A protein surface made of charged side chains and small nonpolar patches sets a binder two tasks: to replace the water it strips from polar groups, and to fit closely over exposed hydrocarbon. This site on a Rhizobium N-acetyltransferase posed both to a nanobody, with arginine, lysine, glutamine and glutamate on helices beside valine and leucine on strands.

Target sequence: MSTLPHQVPNDPKINSAKVVLIGEIKLHSLNFQDRRASMAVAIYDPALLGKGLGSEAIRLLLQHAFTELKLHRIGIRVLAYNERAIRAYQKCGFVVEGRERETAFVDGKWHDDLMMGLLSTEFLA

Starting nanobody: EVQLVESGGGLVQAGESLRLSCAASGSIADADLVGWYRQPPGKQREGVAAITSDDIKNYAESVKGRFAISKANAKNTVYLQMNSLRPEDTAVYYCKVTGEFKEYWGQGTQVTVSS

Predicted structure:
């Protein structure tokens, strides 16, 4: 059991994506042995994009991830041209960790992704 | 591109106060996050206090009610008022500014709280 690399528990509650009230915000690629997950965010409603609303929803999911799920690290990928999203993530404490060149094909053009991460010890609720 | 210099650290007795300053070489008015982080002896760096571009202030649970973060955009300076200091507050304190999709760190200032 301890020698099996990184088996994900087959628990429906653990594998469930959490949808937060602003668009779709969810955790995926959960790895409880390494205590990490990836976050995906889509904010669809312009009326909810007011002063910090997207950032507040992200912070609530992060609080859940770090306090209830006991995760150590959350990662996120974002198109490098999406300055609004990048700023929202930086407000929440995410840091840029890398850039994947031409990893996305969008509207007939190749675009980079930024890779960002946040550690539980750095998160301020 | 942005240089940060912390000051105001030192040796103090438990229960005393210190005020840390972080002078930035450029504007911090548009920074997404400015804040203070600390590394206690033998431990990982941890967050202490931060201000977002929307002027929302967040604190580590261990410092709530004792520490207060502020910034003066006209002076490109971030402050940390630390009251009721405890020996466990002993650490190197770092200023961080996040903007233009980068993060900038100061070199740190030592705070030592003796009992």
């Amino acid at each position: 059991m301890s020698t099996l690399p990184h088996q994900v528990p087959n628990d429906p509650k653990i594998n469930s994506a959490k949808v937060v009230l602003i668009g779709e915000i969810k955790l995926h690629s959960l790895n409880f042995q390494d205590r990490r997950a990836s976050m995906a965010v889509a904010i669809y409603d312009p009326a909810l994009l007011g002063k910090g609303l997207g950032s507040e929803a992200i912070r609530l999911l992060l609080q859940h991830a770090f306090t209830e799920l006991k995760l150590h690290r959350i990662g996120i990928r974002v198109l490098a041209y999406n300055e609004r999203a990048i700023r929202a993530y930086q407000k929440c404490g995410f840091v840029v960790e890398g850039r994947e060149r031409e990893t996305a094909f969008v509207d007939g053009k190749w675009h980079d992704d930024l890779m960002m991460g946040l550690l539980s010890t750095e998160f301020l609720a | 591109e942005v240089q940060l210099v912390e000051s105001g650290g030192g040796l103090v007795q438990a229960g005393e106060s210190l005020r840390l300053s972080c002078a930035a070489s450029g504007s911090i008015a548009d920074a997404d996050l400015v804040g203070w982080y600390r590394q206690p002896p033998g431990k990982q760096r941890e967050g202490v206090a931060a201000i977002t571009s929307d002027d929302i202030k967040n604190y580590a649970e261990s410092v709530k009610g004792r520490f207060a973060i502020s910034k003066a955009n006209a002076k490109n300076t971030v402050y940390l008022q630390m009251n009721s200091l405890r020996p466990e507050d002993t650490a190197v304190y770092y200023c961080k500014v996040t903007g233009e999709f980068k993060e900038y760190w100061g070199q740190g200032t030592q705070v030592t709280v003796s009992s």

Residues are numbered sequentially along each chain, not by an antibody scheme. All structures and changes in binding were computed, not measured at the bench.

In the starting model, the binder's CDR1 loop lay against target Arg87, CDR2 reached target Arg59, Lys91 and Leu124, and CDR3 covered target Glu83, Ile86, Gln90 and Val95. The binder's framework residues Arg45 and Gly47 made backbone hydrogen bonds with target Thr121. This design was the first running best.

## Step 1: E100G

Binder Glu100, in CDR3, had no steady contact with the target. When E100G was applied, predicted binding weakened, and the swap was dropped. The variant could not be placed confidently on the target, and the contacts did not explain why.

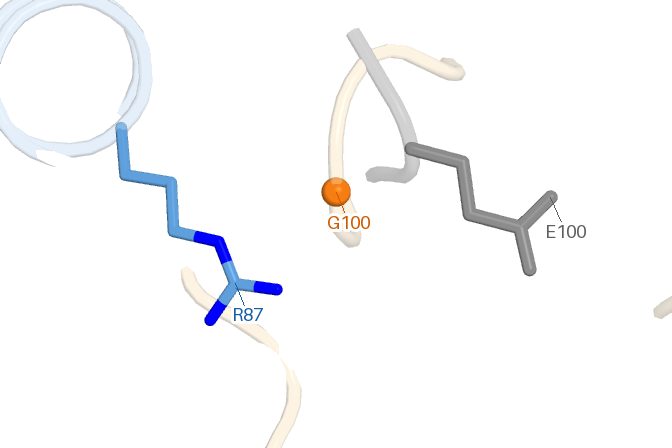
E100G near target Arg87, with the old side chain gray, the new one orange and target residues blue. These views use one predicted model apiece and draw its polar contacts as dashes; the text goes by what most predictions agree on, which may be fewer bonds.

## Step 2: L33R, T98I, G99L, E103S

Binder Leu33, in CDR1, grazed target Gln90, Lys91 and Gly93. In CDR3, Thr98 rested on target Gln90 and Glu103 on target Val95, while Gly99 had no regular partner. The four swaps greatly weakened predicted binding and were discarded. No reliable pose emerged, and no single swap could be blamed.

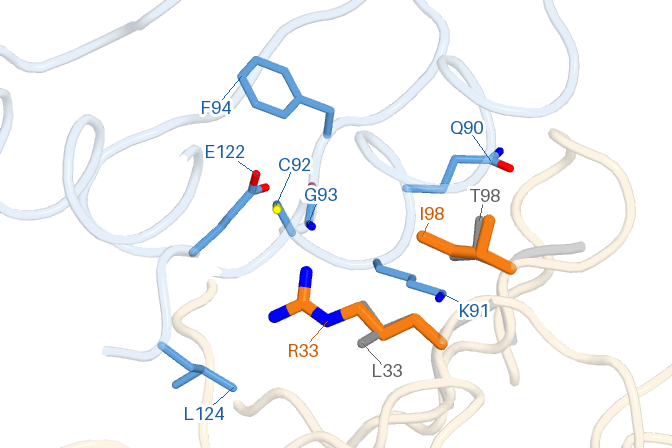
L33R and T98I overlaid on the earlier pose, near target Gln90, Lys91 and Gly93.

## Step 3: A50Y, Y59R, T98V, F101Y

In CDR2, Ala50 and Tyr59 brushed target Leu124, with Tyr59 also reaching target Ala125. In CDR3, Thr98 met target Gln90, and Phe101 lay against target Glu83 and Ile86. Carrying these swaps, the nanobody was predicted to bind far more weakly than the running best, which stood. Its placement was uncertain, leaving the cause unresolved.

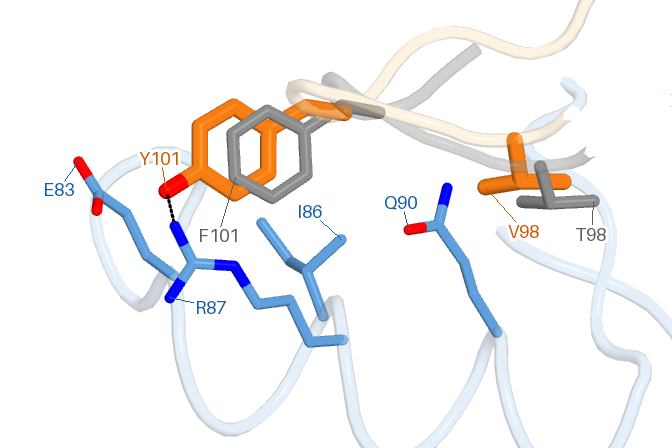
F101Y and T98V with target Glu83, Ile86, Arg87 and Gln90.

## Step 4: L33G

Binder Leu33 made only glancing contact with target Gln90, Lys91 and Gly93. With L33G applied, computed binding was sharply reduced, no dependable pose remained, and leucine was kept. Such light contacts hardly explained the loss; the side chain may instead have supported the shape of CDR1.

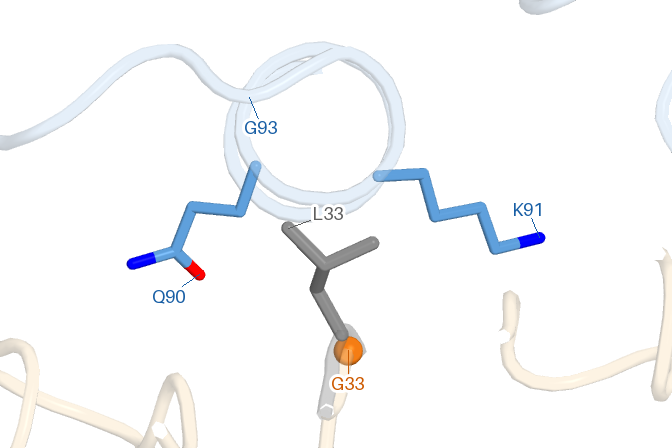
L33G overlaid on the earlier pose, near target Gln90, Lys91 and Gly93.

## Step 5: N58I

Asn58, in CDR2, hydrogen-bonded to target Arg59 and leaned on target Leu124. When N58I was applied, modelled binding weakened greatly, so asparagine stayed. There was no trustworthy pose to inspect, but a branched hydrocarbon unable to form side-chain hydrogen bonds plausibly suited this partly polar spot less well than an amide.

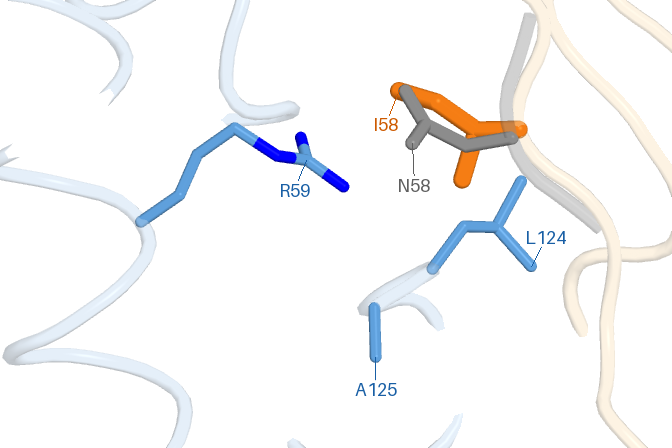
N58I overlaid on the earlier pose, near target Arg59, Leu124 and Ala125.

## Step 6: N58E, K96Y, K102L, E103Y

Binder Asn58 touched target Arg59 and Leu124. In CDR3, Lys96 skimmed target Gly93 and Val95, Lys102 skimmed target Gln90, and Glu103 sat on target Val95. Together the swaps severely weakened predicted binding and were rejected. The binder found no convincing position, and with charge altered at all four sites, the effects could not be separated.

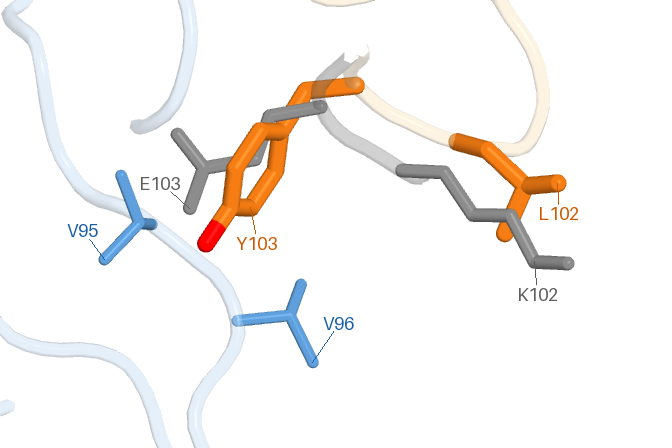
E103Y and K102L overlaid on the earlier pose, near target Val95 and Val96.

## Step 7: D32Q, D54L, F101H

Asp32 in CDR1 lay against target Arg87, Asp54 in CDR2 formed a salt bridge with target Lys91, and binder Phe101 covered target Glu83 and Ile86. Carrying these swaps, the nanobody was expected to bind much more weakly, and it was set aside. Its pose was unresolved. Removing two carboxylates facing a positively charged helix was a plausible cause, although F101H may have contributed.

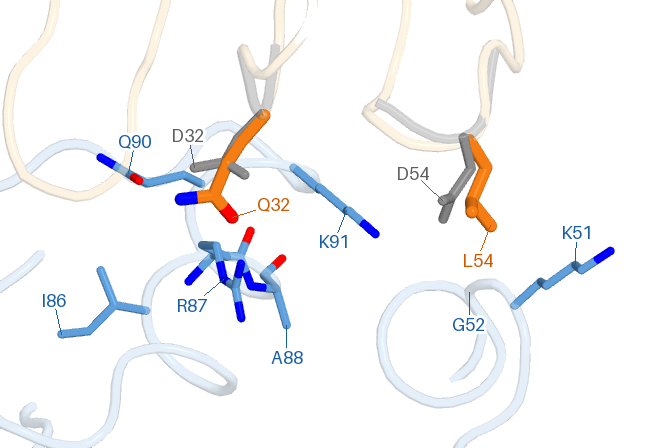
D32Q and D54L overlaid on the earlier pose, near target Arg87, Gln90 and Lys91.

## Step 8: T52D, D55G, T98I, F101L

In CDR2, Thr52 grazed target Lys91 and Asp55 had no lasting contact. In CDR3, Thr98 touched target Gln90, and Phe101 touched target Glu83 and Ile86. With these swaps applied, predicted binding was greatly enhanced, and the variant became the running best.

Binder Asp52 formed a salt bridge with target Arg59, while Gly55 remained unengaged. Binder Ile98 spanned target Gln90, Gly93 and Val95. Binder Leu101 settled on target Val96 and Leu114 and made a backbone hydrogen bond to target Gln90. Elsewhere, binder Asp32 gained a hydrogen bond to target Gln90 and contact with target Lys91, and framework Tyr37 met target Glu122. Aliphatic side chains on the nonpolar strands and an added charge pair probably helped, but no swap was tested alone.

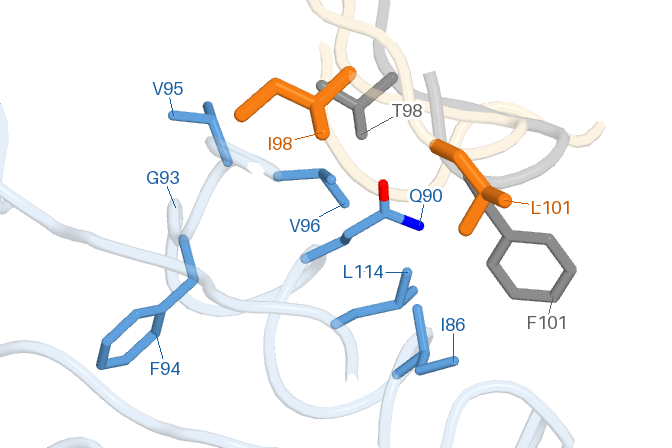
F101L and T98I with target Gln90, Gly93, Val95, Val96 and Leu114.

## Step 9: D32E, D54G, I98V

Binder Asp32 nestled among target Arg87, Gln90 and Lys91, hydrogen-bonding to the glutamine. Binder Asp54 paired with target Lys91, and Ile98 covered target Gln90, Gly93 and Val95. When the swaps were applied, predicted binding fell steeply, and none was kept. No firm pose resulted. A lost salt bridge, a longer acid or a shorter hydrophobic side chain could each have spoiled the fit.

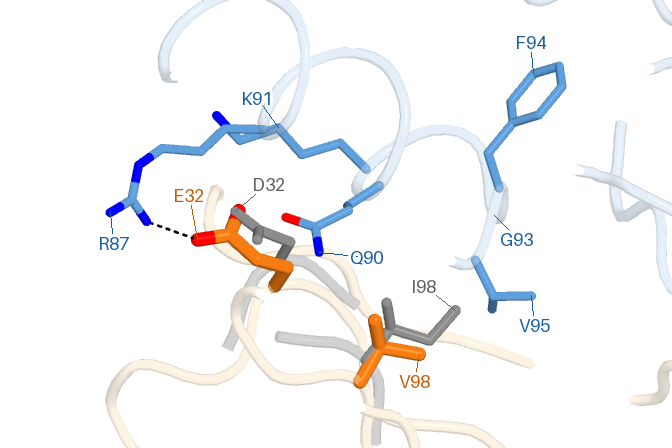
D32E and I98V with target Arg87, Gln90, Lys91 and Val95.

## Step 10: N58V, Y59R, E103T

Binder Asn58 now rested on target Leu124 and Ala125, and Tyr59 brushed that leucine. Binder Glu103 touched target Val95, close to the like charge of target Glu122. The three swaps greatly weakened computed binding and were dropped. The complex could not be modelled with confidence. Any relief of repulsion was apparently outweighed, perhaps by the CDR2 changes.

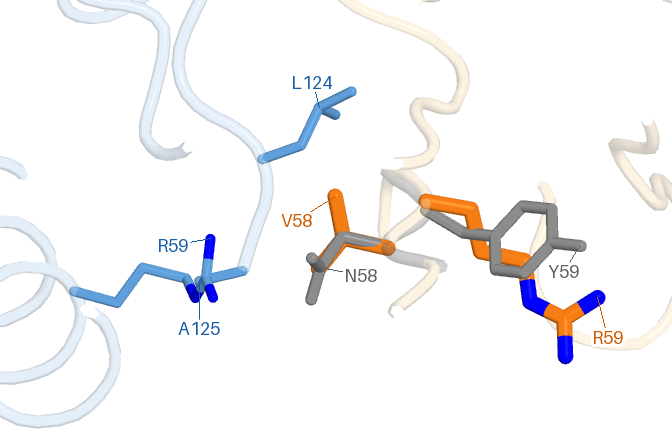
N58V and Y59R overlaid on the earlier pose, near target Arg59, Leu124 and Ala125.

## Step 11: N58W, Y59F, I98T, L101Y

Binder Asn58 and, lightly, Tyr59 met the target loop around Leu124. Binder Ile98 covered target Gln90, Gly93 and Val95, while Leu101 lay on target Val96 and Leu114. Carrying these swaps, the nanobody was a far weaker predicted binder, and the running best was retained.

Binder Trp58 lay across target Arg59, Leu124 and Ala125, and Phe59 stayed peripheral. Binder Thr98 reached only target Gln90. Binder Tyr101 kept the backbone bond to that glutamine but left the strands for target Ile86 and Glu83, hydrogen-bonding to the latter. Binder Asp32 lost its hydrogen bond to target Gln90, Gln44 its contact with target Thr121, and Asp52 its salt bridge to target Arg59. The new contacts presumably could not repay these losses and the retreat from the strands.

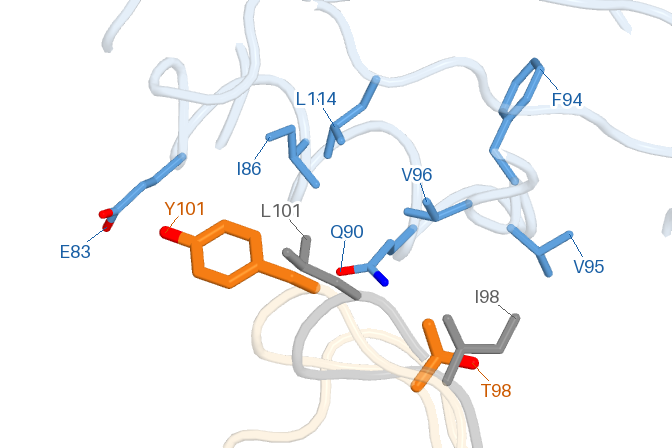
L101Y and I98T with target Glu83, Ile86, Gln90, Val95, Val96 and Leu114.

## Step 12: E100G

Binder Glu100 now lightly touched target Gln90. With E100G applied, modelled binding was enhanced, giving a new running best. Gly100 touched the same residue just as lightly, but binder Lys96 gained a salt bridge with target Glu122. Removing a nearby acid may have freed that lysine, or glycine may have let the loop adjust. The same swap had lost in step 1, so its value apparently depended on the changes from step 8.

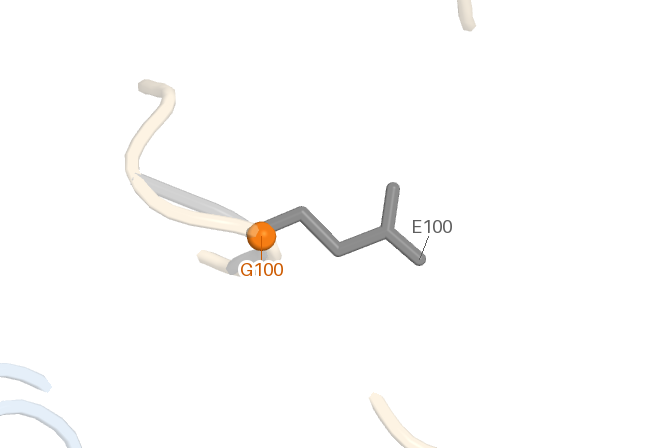
E100G, with no target residue close enough to be drawn.

## Step 13: L33Y, D54V, Y59P, I98T

Binder Leu33 grazed target Gln90, Lys91 and Gly93, and Tyr59 grazed target Leu124 and Ala125. Binder Asp54 paired with target Lys91, and Ile98 spanned target Gln90, Gly93 and Val95. When the swaps were applied, predicted binding weakened severely, and they were discarded. Without a credible pose, the lost carboxylate and the smaller, polar residue at 98 could only be suspected.

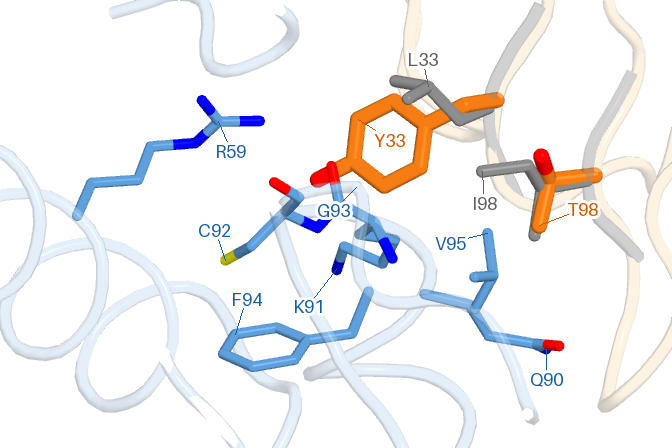
L33Y and I98T overlaid on the earlier pose, near target Gln90, Lys91, Gly93 and Val95.

## Step 14: D54Q, N58Y, L101W

Binder Asp54 bridged to target Lys91, and Asn58 met target Leu124 and Ala125. Binder Leu101 fitted against target Ile86, Val96 and Leu114, with a backbone bond to target Gln90. These swaps greatly weakened expected binding and were not kept. The pose was uncertain; either the neutralized charge or the added aromatic bulk could have been responsible.

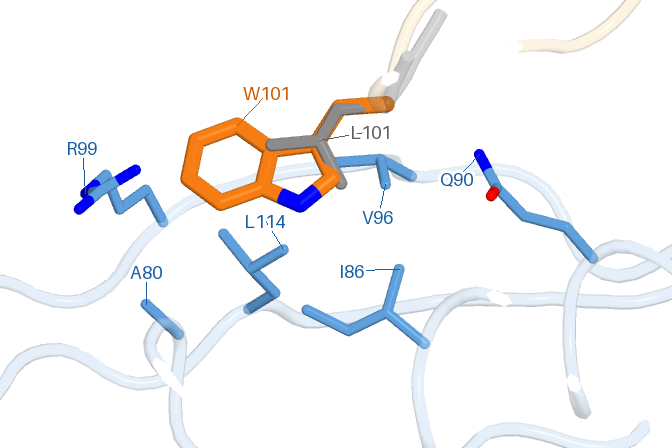
L101W with target Ile86, Gln90, Val96 and Leu114.

## Step 15: G99I, K102G, E103S

In CDR3, Gly99 and Lys102 skimmed target Gln90, while Glu103 sat on target Val95 near the negative charge of target Glu122. Carrying these swaps, the nanobody was predicted to bind more strongly than the running best, and replaced it.

Binder Ile99 and Gly102 made no steady contacts, and Ser103 still touched target Val95. Binder Leu101 left target Ile86, and the backbone hydrogen bond to target Gln90 passed to binder Gly100. Binder Asp32 gained a salt bridge with target Arg87, and framework Trp105 met target Glu122. Relief of repulsion was a reasonable explanation, though inseparable from the reshaping of the loop.

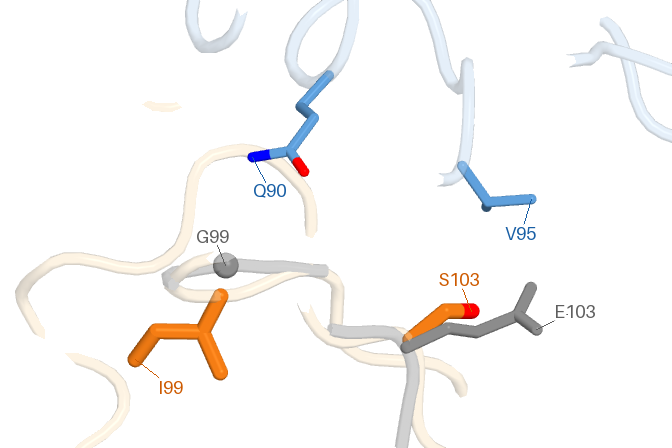
E103S and G99I with target Gln90 and Val95.

## Step 16: N58D

Binder Asn58 lay against target Leu124 and Ala125. With N58D applied, predicted binding was greatly reduced, and asparagine was retained. No reliable pose was found. Aspartate is nearly the same size, so the cost may have come from placing a charge against nonpolar residues.

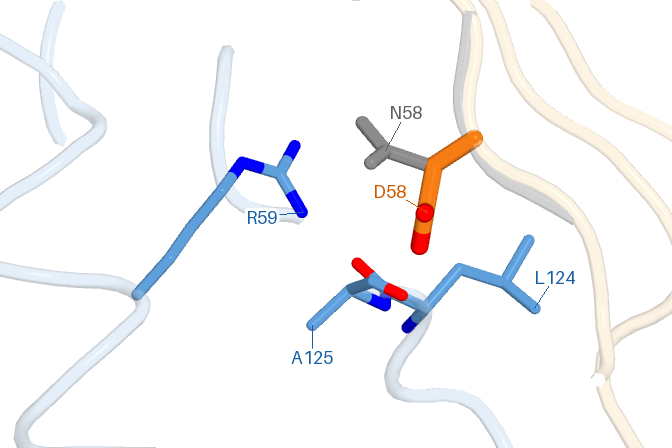
N58D overlaid on the earlier pose, near target Arg59, Leu124 and Ala125.

## What the target asked of a binder

The best design came from step 15 and carried T52D, D55G, T98I, G99I, E100G, F101L, K102G and E103S. Its interface was modelled with confidence, and its predicted binding far exceeded that of the start.

Final sequence: EVQLVESGGGLVQAGESLRLSCAASGSIADADLVGWYRQPPGKQREGVAAIDSDGIKNYAESVKGRFAISKANAKNTVYLQMNSLRPEDTAVYYCKVIIGLGSYWGQGTQVTVSS

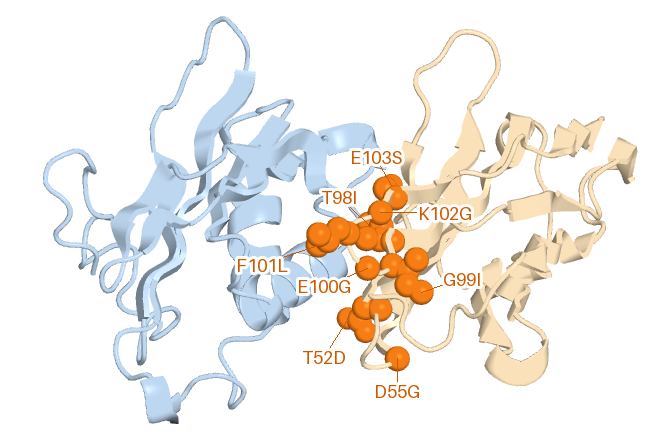
The whole final complex, with the target pale blue, the binder pale orange and side chains that differ from the start as orange spheres.

The predictions favored aspartates facing the target's basic helix: binder Asp32 at target Arg87 and Gln90, and binder Asp54 at target Lys91. Binder Asp52 also ended against that lysine, without its earlier salt bridge. Over the strands they favored aliphatic side chains, with binder Ile98 on target Val95 and Leu101 on target Val96 and Leu114. These preferences came from grouped swaps, whereas glycine at binder position 100 helped as a single swap, though only in the remodelled binder.

Around target Glu122, the favored design placed binder Arg45 and Lys96 as charge partners, Tyr37 and Trp105 as aromatic contacts, and a small neutral residue at 103. It also preserved the framework's backbone hydrogen bonds to target Thr121.

The clearest things to avoid were stripping binder Leu33 to glycine and replacing the neutral amide of binder Asn58. Less certainly, since other swaps came with them, the predictions disfavored altering binder Asp32, Asp54 or Tyr59, shrinking Ile98, or placing an aromatic ring at position 101.